The target was the iron donor protein CyaY from Myxococcia, possibly a single domain of it.

Target sequence: MEEKVYRQLVDQAFARIDAAFEDADPDLAESALSQGTLTVTFNNRLRLIISPQTPVRQIWVAFRDRAWHLDHQADTGSWVDDRGQGVELYRLVEQLAHEQAGLQIRV

Starting minibinder: SKEKKKEKKIASDLVSFFLYSRMRREIERVAKEKSGEEALREMERIWLEYVKKFNELVDEVDDYFQ

Predicted structure:
């Protein structure tokens, strides 16, 4: 994948996630983009950290003691973990927002 | 005061920029010098260290303003 295409896909993914929190109650969760890292902070002070990983053309995600390396799926426009965990980026964000902050958002 | 809050936020943003820039530079070096699973493990170690330090920074800033 060309680096320019990868950056466009990451920008689209980050914008999509950031937009999902735009109308959410900021007392429950907020997203913020800083220096290429997208952070979602829940009201229990736990943070979802989402970073581009350019050398491997992936998005890397950390939450608590878990981490995921996600590959883009051109067929579906999704980002799926490649370690057999069956995790997809947008569904993970929805699940954590609900579990940690009681939010029902659609990404 | 409002001025001190602005100064603390600017300082924390500068520290955050330094942590991110160092992490990115180290990961780029590993990706250039190594390949395969060894490179991925080292890149993950570097990135998780950044995540830890970033979380410590944000917690320290939040505690300062409480």
């Amino acid at each position: 994948m060309e680096e320019k295409v990868y950056r466009q896909l990451v920008d689209q993914a980050f914008a999509r996630i950031d937009a999902a929190f735009e109308d959410a109650d900021p007392d429950l969760a907020e997203s913020a983009l800083s220096q290429g890292t997208l952070t979602v902070t829940f009201n229990n002070r736990l943070r979802l950290i989402i970073s581009p990983q350019t050398p491997v053309r992936q998005i890397w995600v950390a939450f608590r003691d878990r981490a995921w390396h996600l590959d883009h799926q051109a067929d579906t426009g999704s980002w799926v973990d490649d370690r057999g965990q069956g995790v997809e980026l947008y569904r993970l964000v929805e699940q954590l927002a609900h579990e940690q902050a009681g939010l029902q958002i659609r990404v | 005061s409002k001025e001190k809050k602005k100064e603390k936020k600017i300082a924390s943003d500068l520290v955050s920029f330094f942590l991110y820039s160092r992490m990115r530079r180290e990961i780029e070096r590993v990706a250039k010098e190594k390949s395969g699973e060894e490179a991925l493990r080292e890149m993950e170690r570097i990135w998780l260290e950044y995540v830890k330090k970033f979380n410590e920074l944000v917690d320290e800033v939040d505690d300062y303003f409480q």

All structures and outcomes described here came from computation, so they are plausible predictions that no measurement has confirmed.

The first step combined p.Ser16Lys and p.Arg24His in the binder's first helix. Ser16 had only grazed target Ser34, and Arg24 had no lasting hold on the target. The pair was computed to be favorable and became the reference. Lys16 brushed target Ser34 and Gln35, while His24 made no consistent contact. Elsewhere, binder Phe54 reached target Arg47 and binder Ile27 left target Gln53. These small shifts did not explain the gain or show which edit supplied it.

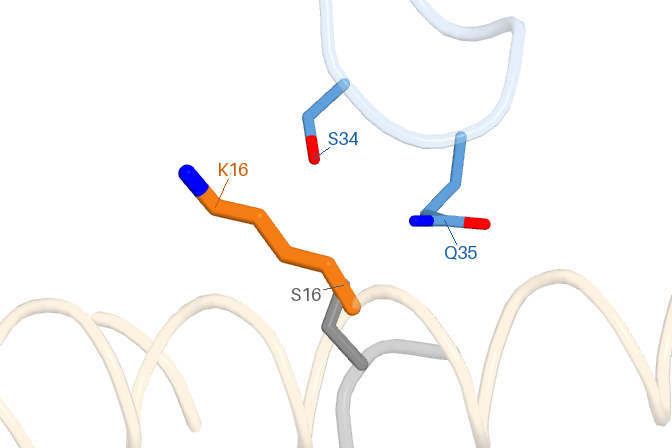
The edit p.Ser16Lys near target Ser34 and Gln35, with the old side chain in gray, the new one in orange and target residues in blue. Each close-up shows one of several predicted models, with close polar atoms joined by dashes; the discussion ignores those that don't recur across predictions.

Next, p.Phe17Asp replaced a first-helix ring that rested against Gln35 in a target loop. The computed effect was neutral, and the reference stayed. Asp17 hydrogen-bonded to the same glutamine, so a polar contact could apparently substitute for a nonpolar one there.

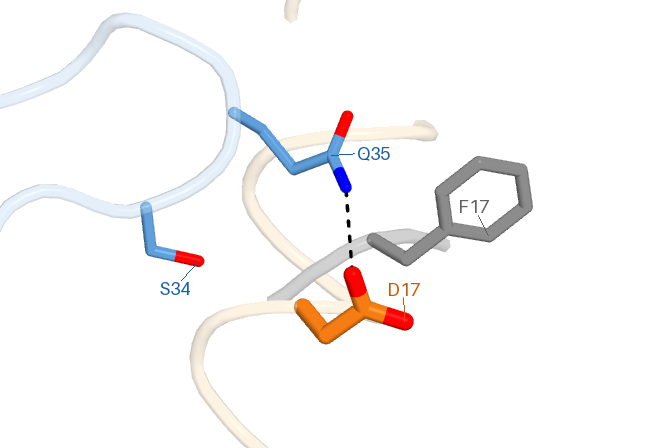
The edit p.Phe17Asp with target Ser34 and Gln35.

In the binder's second helix, p.Asn55Asp put a charge on a residue that hydrogen-bonded to target Arg47. This was computed to be strongly unfavorable. Asp55 formed a salt bridge with Arg47, but the bridges from binder Asp59 to target Arg45 and from binder Asp62 to target Arg47 disappeared, as did the packing of binder Glu44 against target His69. Another carboxylate on an already acidic stretch may have competed with its neighbors and unsettled the helix.

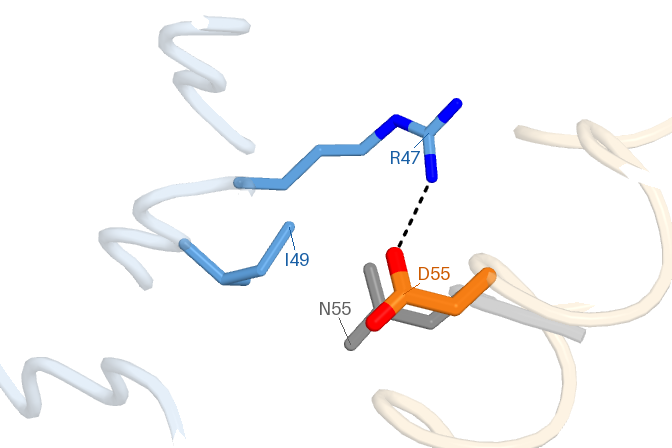
The edit p.Asn55Asp with target Arg47 and Ile49.

Further along that helix, p.Asp59Pro and p.Asp62Glu were made together. Asp59 had formed salt bridges with target Arg45 and Arg47, and Asp62 with Arg47. The step was computed to be unfavorable. Glu62 kept its bridge, whereas Pro59 merely leaned against the arginine, and binder Asn55 and Val58 both lost touch with it. Proline, which lacks a charge and disrupts helices, was the likelier cause, though neither edit was tested alone.

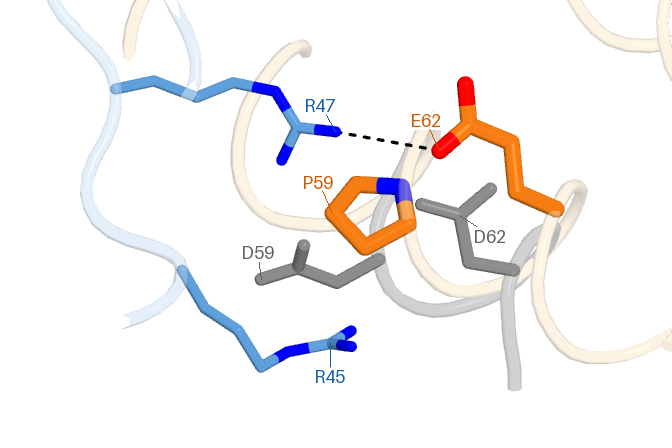
The edits p.Asp59Pro and p.Asp62Glu with target Arg45 and Arg47.

The edit p.Glu44Thr shortened a second-helix residue that lay against target Trp60 and His69 and hydrogen-bonded to the histidine. It came out neutral, leaving the reference in place. Thr44 preserved all of those contacts, and binder Leu40 settled against the same two rings. The position seemed able to do its job without a negative charge.

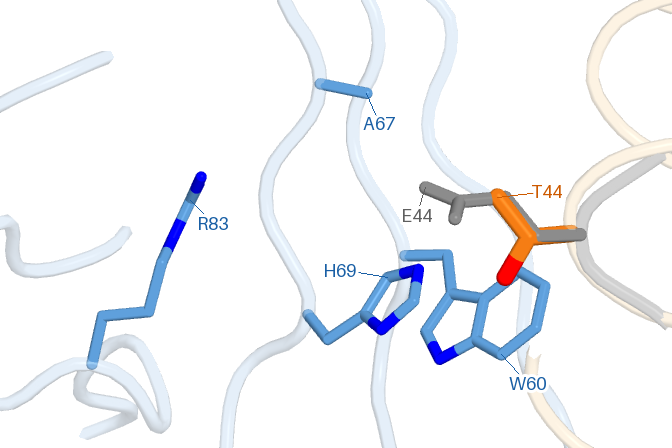
The edit p.Glu44Thr with target Trp60, Ala67, His69 and Arg83.

One turn earlier, p.Leu40Tyr changed a residue that only skimmed target Val56 and Trp60 in the reference. It was computed to be favorable and was carried forward. Tyr40 lay against target Val56, Trp60 and His69 and hydrogen-bonded to target Gln58, His69 and Asp82. The larger ring probably covered surface that leucine had left open. In addition, binder Lys16 and Tyr20 closed in on target Ser34, and Lys16 on target Thr39, while binder Tyr50 lost its hydrogen bond to target Thr37.

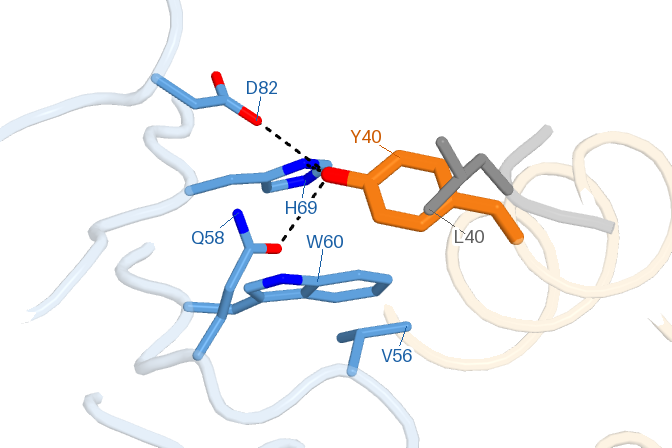
The edit p.Leu40Tyr with target Val56, Gln58, Trp60, His69 and Asp82.

In the first helix, p.Ala31Ile enlarged a residue that sat against Pro55 in a target loop. The result was computed to be unfavorable. Ile31 still touched the proline, but binder Lys16 and Tyr20 lost the contacts they had just gained, and the bond from binder Tyr50 to target Thr37 returned. Extra bulk at this spot may have nudged the first helix out of position.

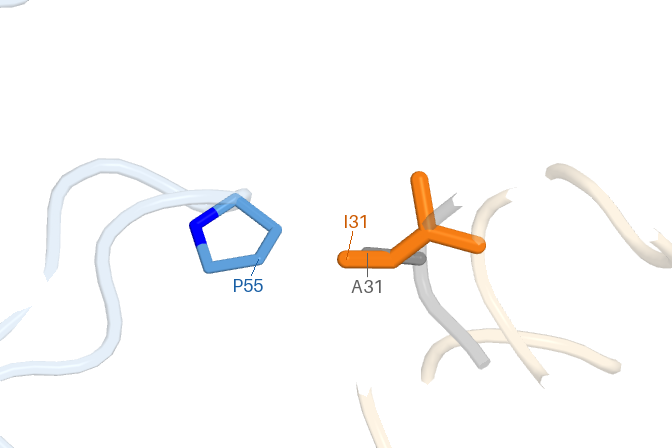
The edit p.Ala31Ile with target Pro55.

The following step paired p.Tyr40Asn with p.Phe54Tyr. Tyr40 had covered the patch around target Trp60, and Phe54 had rested on target Thr39, Arg47 and Ile49. Together the edits were computed to be unfavorable. Tyr54 kept all three partners, but Asn40 hardly reached target Val56 and Trp60 and made none of the tyrosine's hydrogen bonds. Binder Lys16 and Tyr20 again slipped from target Ser34. Losing the ring at position 40 was the more plausible cause, although the added hydroxyl at 54 could have contributed.

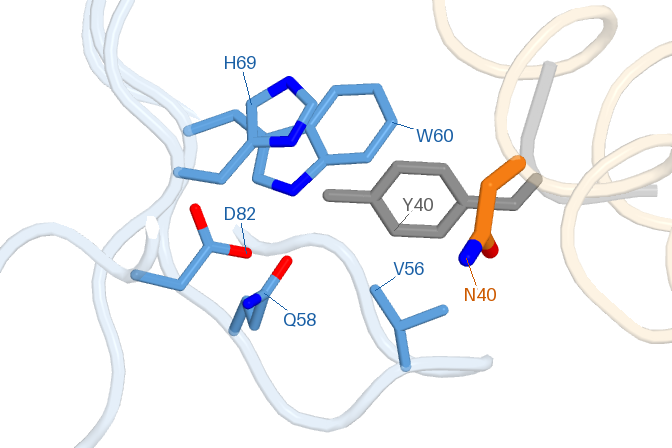
The edit p.Tyr40Asn with target Val56, Gln58, Trp60, His69 and Asp82.

Two nonpolar edits in the second helix came next, p.Trp47Phe and p.Val58Leu. Binder Trp47 had hydrogen-bonded to target Ser51 and lain across Ser51, Trp60, Val61, Ala62 and Ala67 on the target's sheet, while Val58 had touched target Arg47. The combination was computed to be favorable and became the reference. Phe47 retained only target Trp60, Val61 and Ala62, Leu58 stayed against the arginine, and binder Lys16 left target Ser34. The contacts offered no clear explanation. The smaller ring may have fitted more easily, or leucine may have suited the helix better than valine.

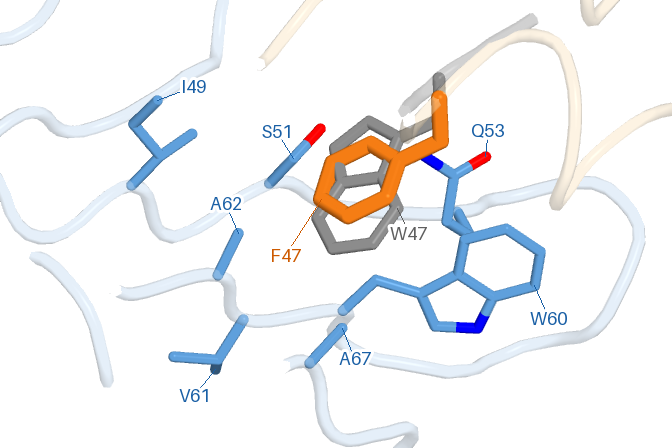
The edit p.Trp47Phe with target Ile49, Ser51, Gln53, Trp60, Val61, Ala62 and Ala67.

With p.Ala31Leu, the binder alanine facing target Pro55 was varied again. This step was computed to be strongly unfavorable. Leu31 kept the proline contact, but the binder shifted: its Lys16 and Tyr20 lost target Thr39, and Tyr20 also lost target Ser34. New contacts, including a salt bridge from binder Glu37 to target Arg83, did not compensate. Taken with the isoleucine result, this suggested that the position had little room beyond a methyl group.

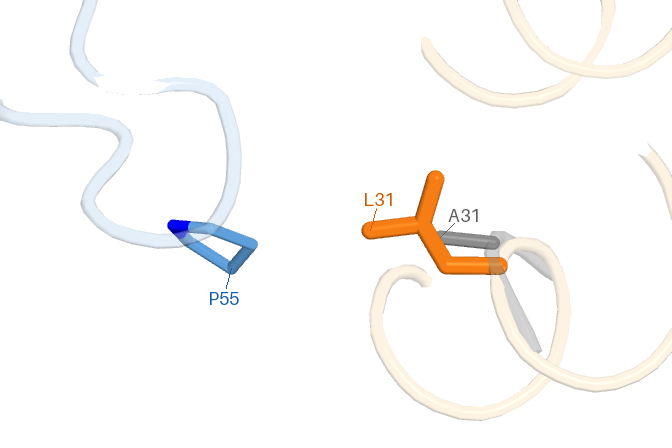
The edit p.Ala31Leu at target Pro55, with the old binder superimposed on the new pose.

The edit p.Tyr40Phe removed the hydroxyl from a binder residue that hydrogen-bonded to target Gln58, His69 and Asp82. The computed outcome was essentially unchanged, and tyrosine was retained. Phe40 lost all three bonds but still covered target Val56, Trp60 and His69. The earlier benefit of tyrosine therefore probably came mostly from its ring.

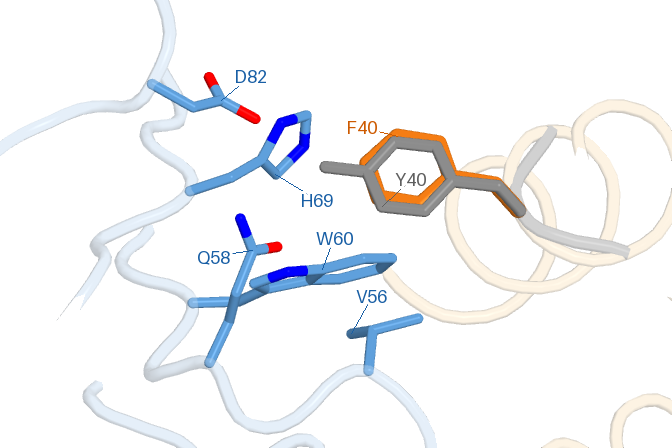
The edit p.Tyr40Phe with target Val56, Gln58, Trp60, His69 and Asp82.

Then p.Phe47Asp replaced the binder ring lying on target Trp60, Val61 and Ala62. It was computed to be unfavorable by a wide margin. Asp47 touched the tryptophan and hydrogen-bonded to target His69 but abandoned the valine and alanine. Binder Glu44 lost its own bond to that histidine, and binder Asp59 and Asp62 each lost a polar link to target Arg45. A carboxylate was likely costly to bury on this largely nonpolar patch, and too small to cover it.

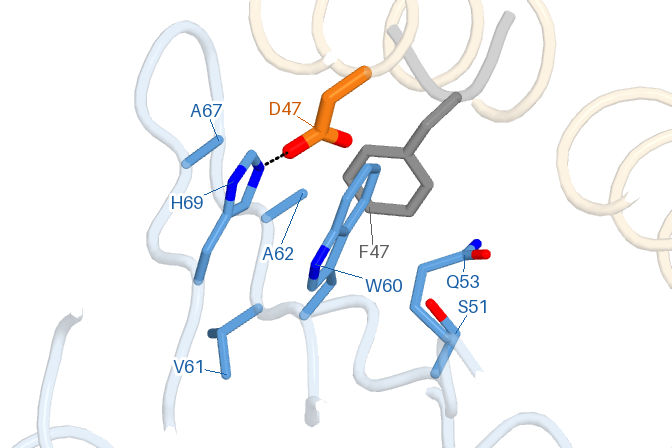
The edit p.Phe47Asp with target Ser51, Gln53, Trp60, Val61, Ala62, Ala67 and His69.

One edit was then made in each helix, p.Ser21Ala and p.Asp62Asn. Ser21 had hydrogen-bonded to target Gln35, and Asp62 had formed salt bridges with target Arg45 and Arg47. The pair was computed to be neutral and was not kept. Ala21 rested against the glutamine and Asn62 against Arg45, without those polar links. Unless the edits offset each other, neither the hydrogen bond nor these bridges seemed essential.

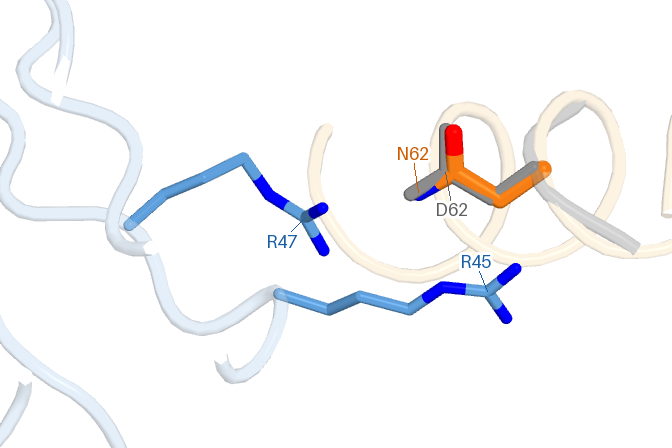
The edit p.Asp62Asn with target Arg45 and Arg47.

Another step joined p.Phe17Tyr to p.Phe47Ala. Phe17 had contacted target Gln35 and made a backbone hydrogen bond with target Ser34, and Phe47 had covered target Trp60, Val61 and Ala62. The outcome was computed to be unfavorable. Tyr17 reproduced the old contacts, but Ala47 reached only the tryptophan. Binder Met43 also came away from target Val56 and Trp60, and binder Glu44 lost its bond to target His69. The gap left at position 47 was the probable cause, in keeping with the aspartate result, though this step did not isolate it.

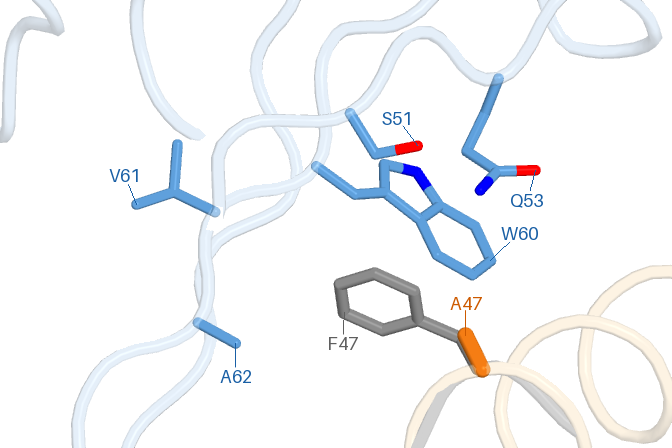
The edit p.Phe47Ala with target Ser51, Gln53, Trp60, Val61 and Ala62.

On its own, p.Ser21Lys lengthened the binder residue that hydrogen-bonded to target Gln35. It made no appreciable computed difference, so serine remained. Lys21 lay against the glutamine without the bond, suggesting that this site had room for a long side chain.

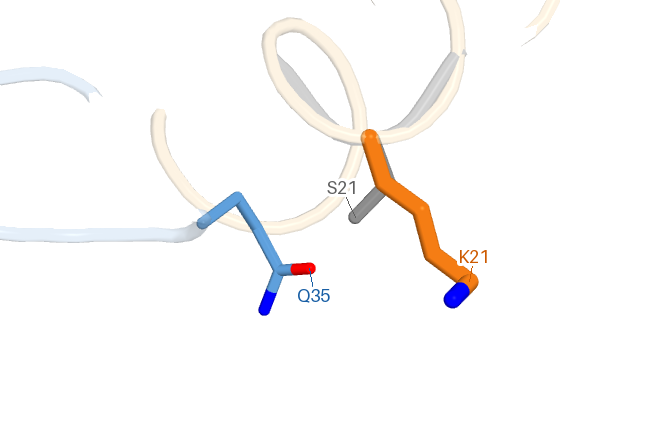
The edit p.Ser21Lys with target Gln35.

The same serine was changed by p.Ser21Thr, together with p.Met23Lys, whose methionine had lightly touched target Thr37 and Ser51. This pair was computed to be unfavorable. Thr21 had no stable partner, and Lys23 hydrogen-bonded to target Ser51. Binder Ile27 gained target Gln53 and Pro55, but binder Lys16 lost target Thr39 and binder Tyr20 lost its packing against target Ser34 and Thr37. Because position 21 had tolerated other residues, a partly buried charge at 23 was a reasonable suspect, but threonine's branched shape could also have strained the helix.

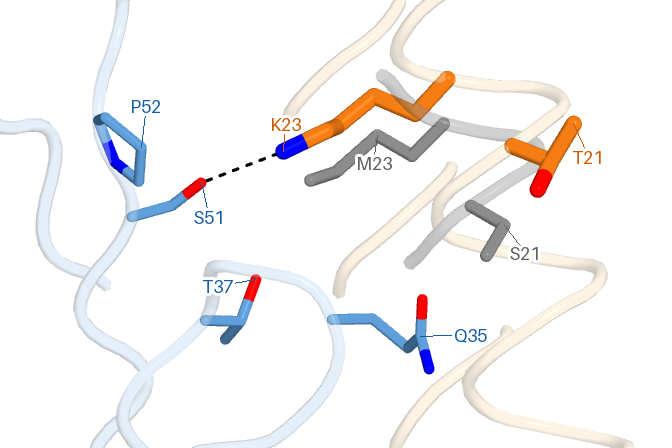
The edits p.Met23Lys and p.Ser21Thr with target Gln35, Thr37, Ser51 and Pro52.

The edit p.Ile27Thr altered a first-helix residue in only faint contact with target Gln53. Its computed effect was neutral, and the reference stood. Thr27 touched target Pro55 instead, an exchange of peripheral contacts that apparently mattered little.

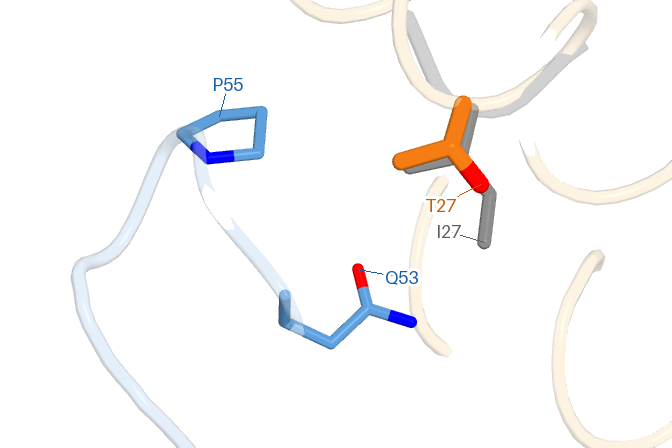
The edit p.Ile27Thr with target Gln53 and Pro55.

Two binder aromatics were changed by p.Tyr20Phe and p.Phe54Ile. Tyr20 had lain against target Ser34, Thr37 and Ile49 and hydrogen-bonded to Thr39, while Phe54 had touched target Thr39, Arg47 and Ile49. The step was computed to be neutral and was not adopted. Phe20 kept only Thr37 and Ile49, Ile54 made no persistent contact, and binder Lys16 left target Thr39. The contacts did not explain this tolerance, which cautioned against blaming earlier setbacks on the Lys16 and Tyr20 contacts alone.

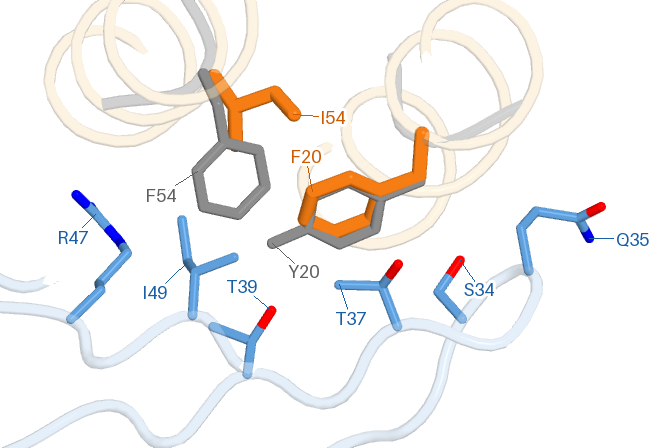
The edits p.Tyr20Phe and p.Phe54Ile with target Ser34, Gln35, Thr37, Thr39, Arg47 and Ile49.

The best design overall carried p.Ser16Lys, p.Arg24His, p.Leu40Tyr, p.Trp47Phe and p.Val58Leu. It was computed to be far more favorable than the start, with a confidently predicted interface in which binder His24 now hydrogen-bonded to target Thr37 and the backbone of target Gln35.

Final minibinder: SKEKKKEKKIASDLVKFFLYSRMHREIERVAKEKSGEEAYREMERIFLEYVKKFNELLDEVDDYFQ

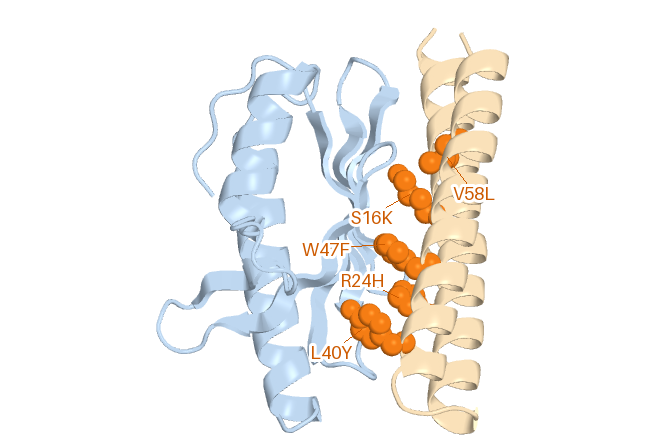
The whole final complex, with the target in pale blue, the binder in pale orange and the side chains that differ from the start as orange spheres.

Overall, the predictions favored aromatic cover around target Trp60: tyrosine or phenylalanine at binder position 40, against target Val56 and His69, and phenylalanine at 47, against target Val61 and Ala62. They favored a small alanine at 31 opposite target Pro55. Facing target Arg45 and Arg47, the best arrangement was a neutral asparagine at 55, leucine at 58 and aspartates at 59, 62 and 63, with the charge at 62 apparently optional. Binder positions 17, 27 and 44 were more forgiving. The predictions argued against bulk at 31 and aspartate at 47 or 55 and, less certainly because those edits came in pairs, against small residues at 40 or 47, proline at 59, and lysine at 23 combined with threonine at 21.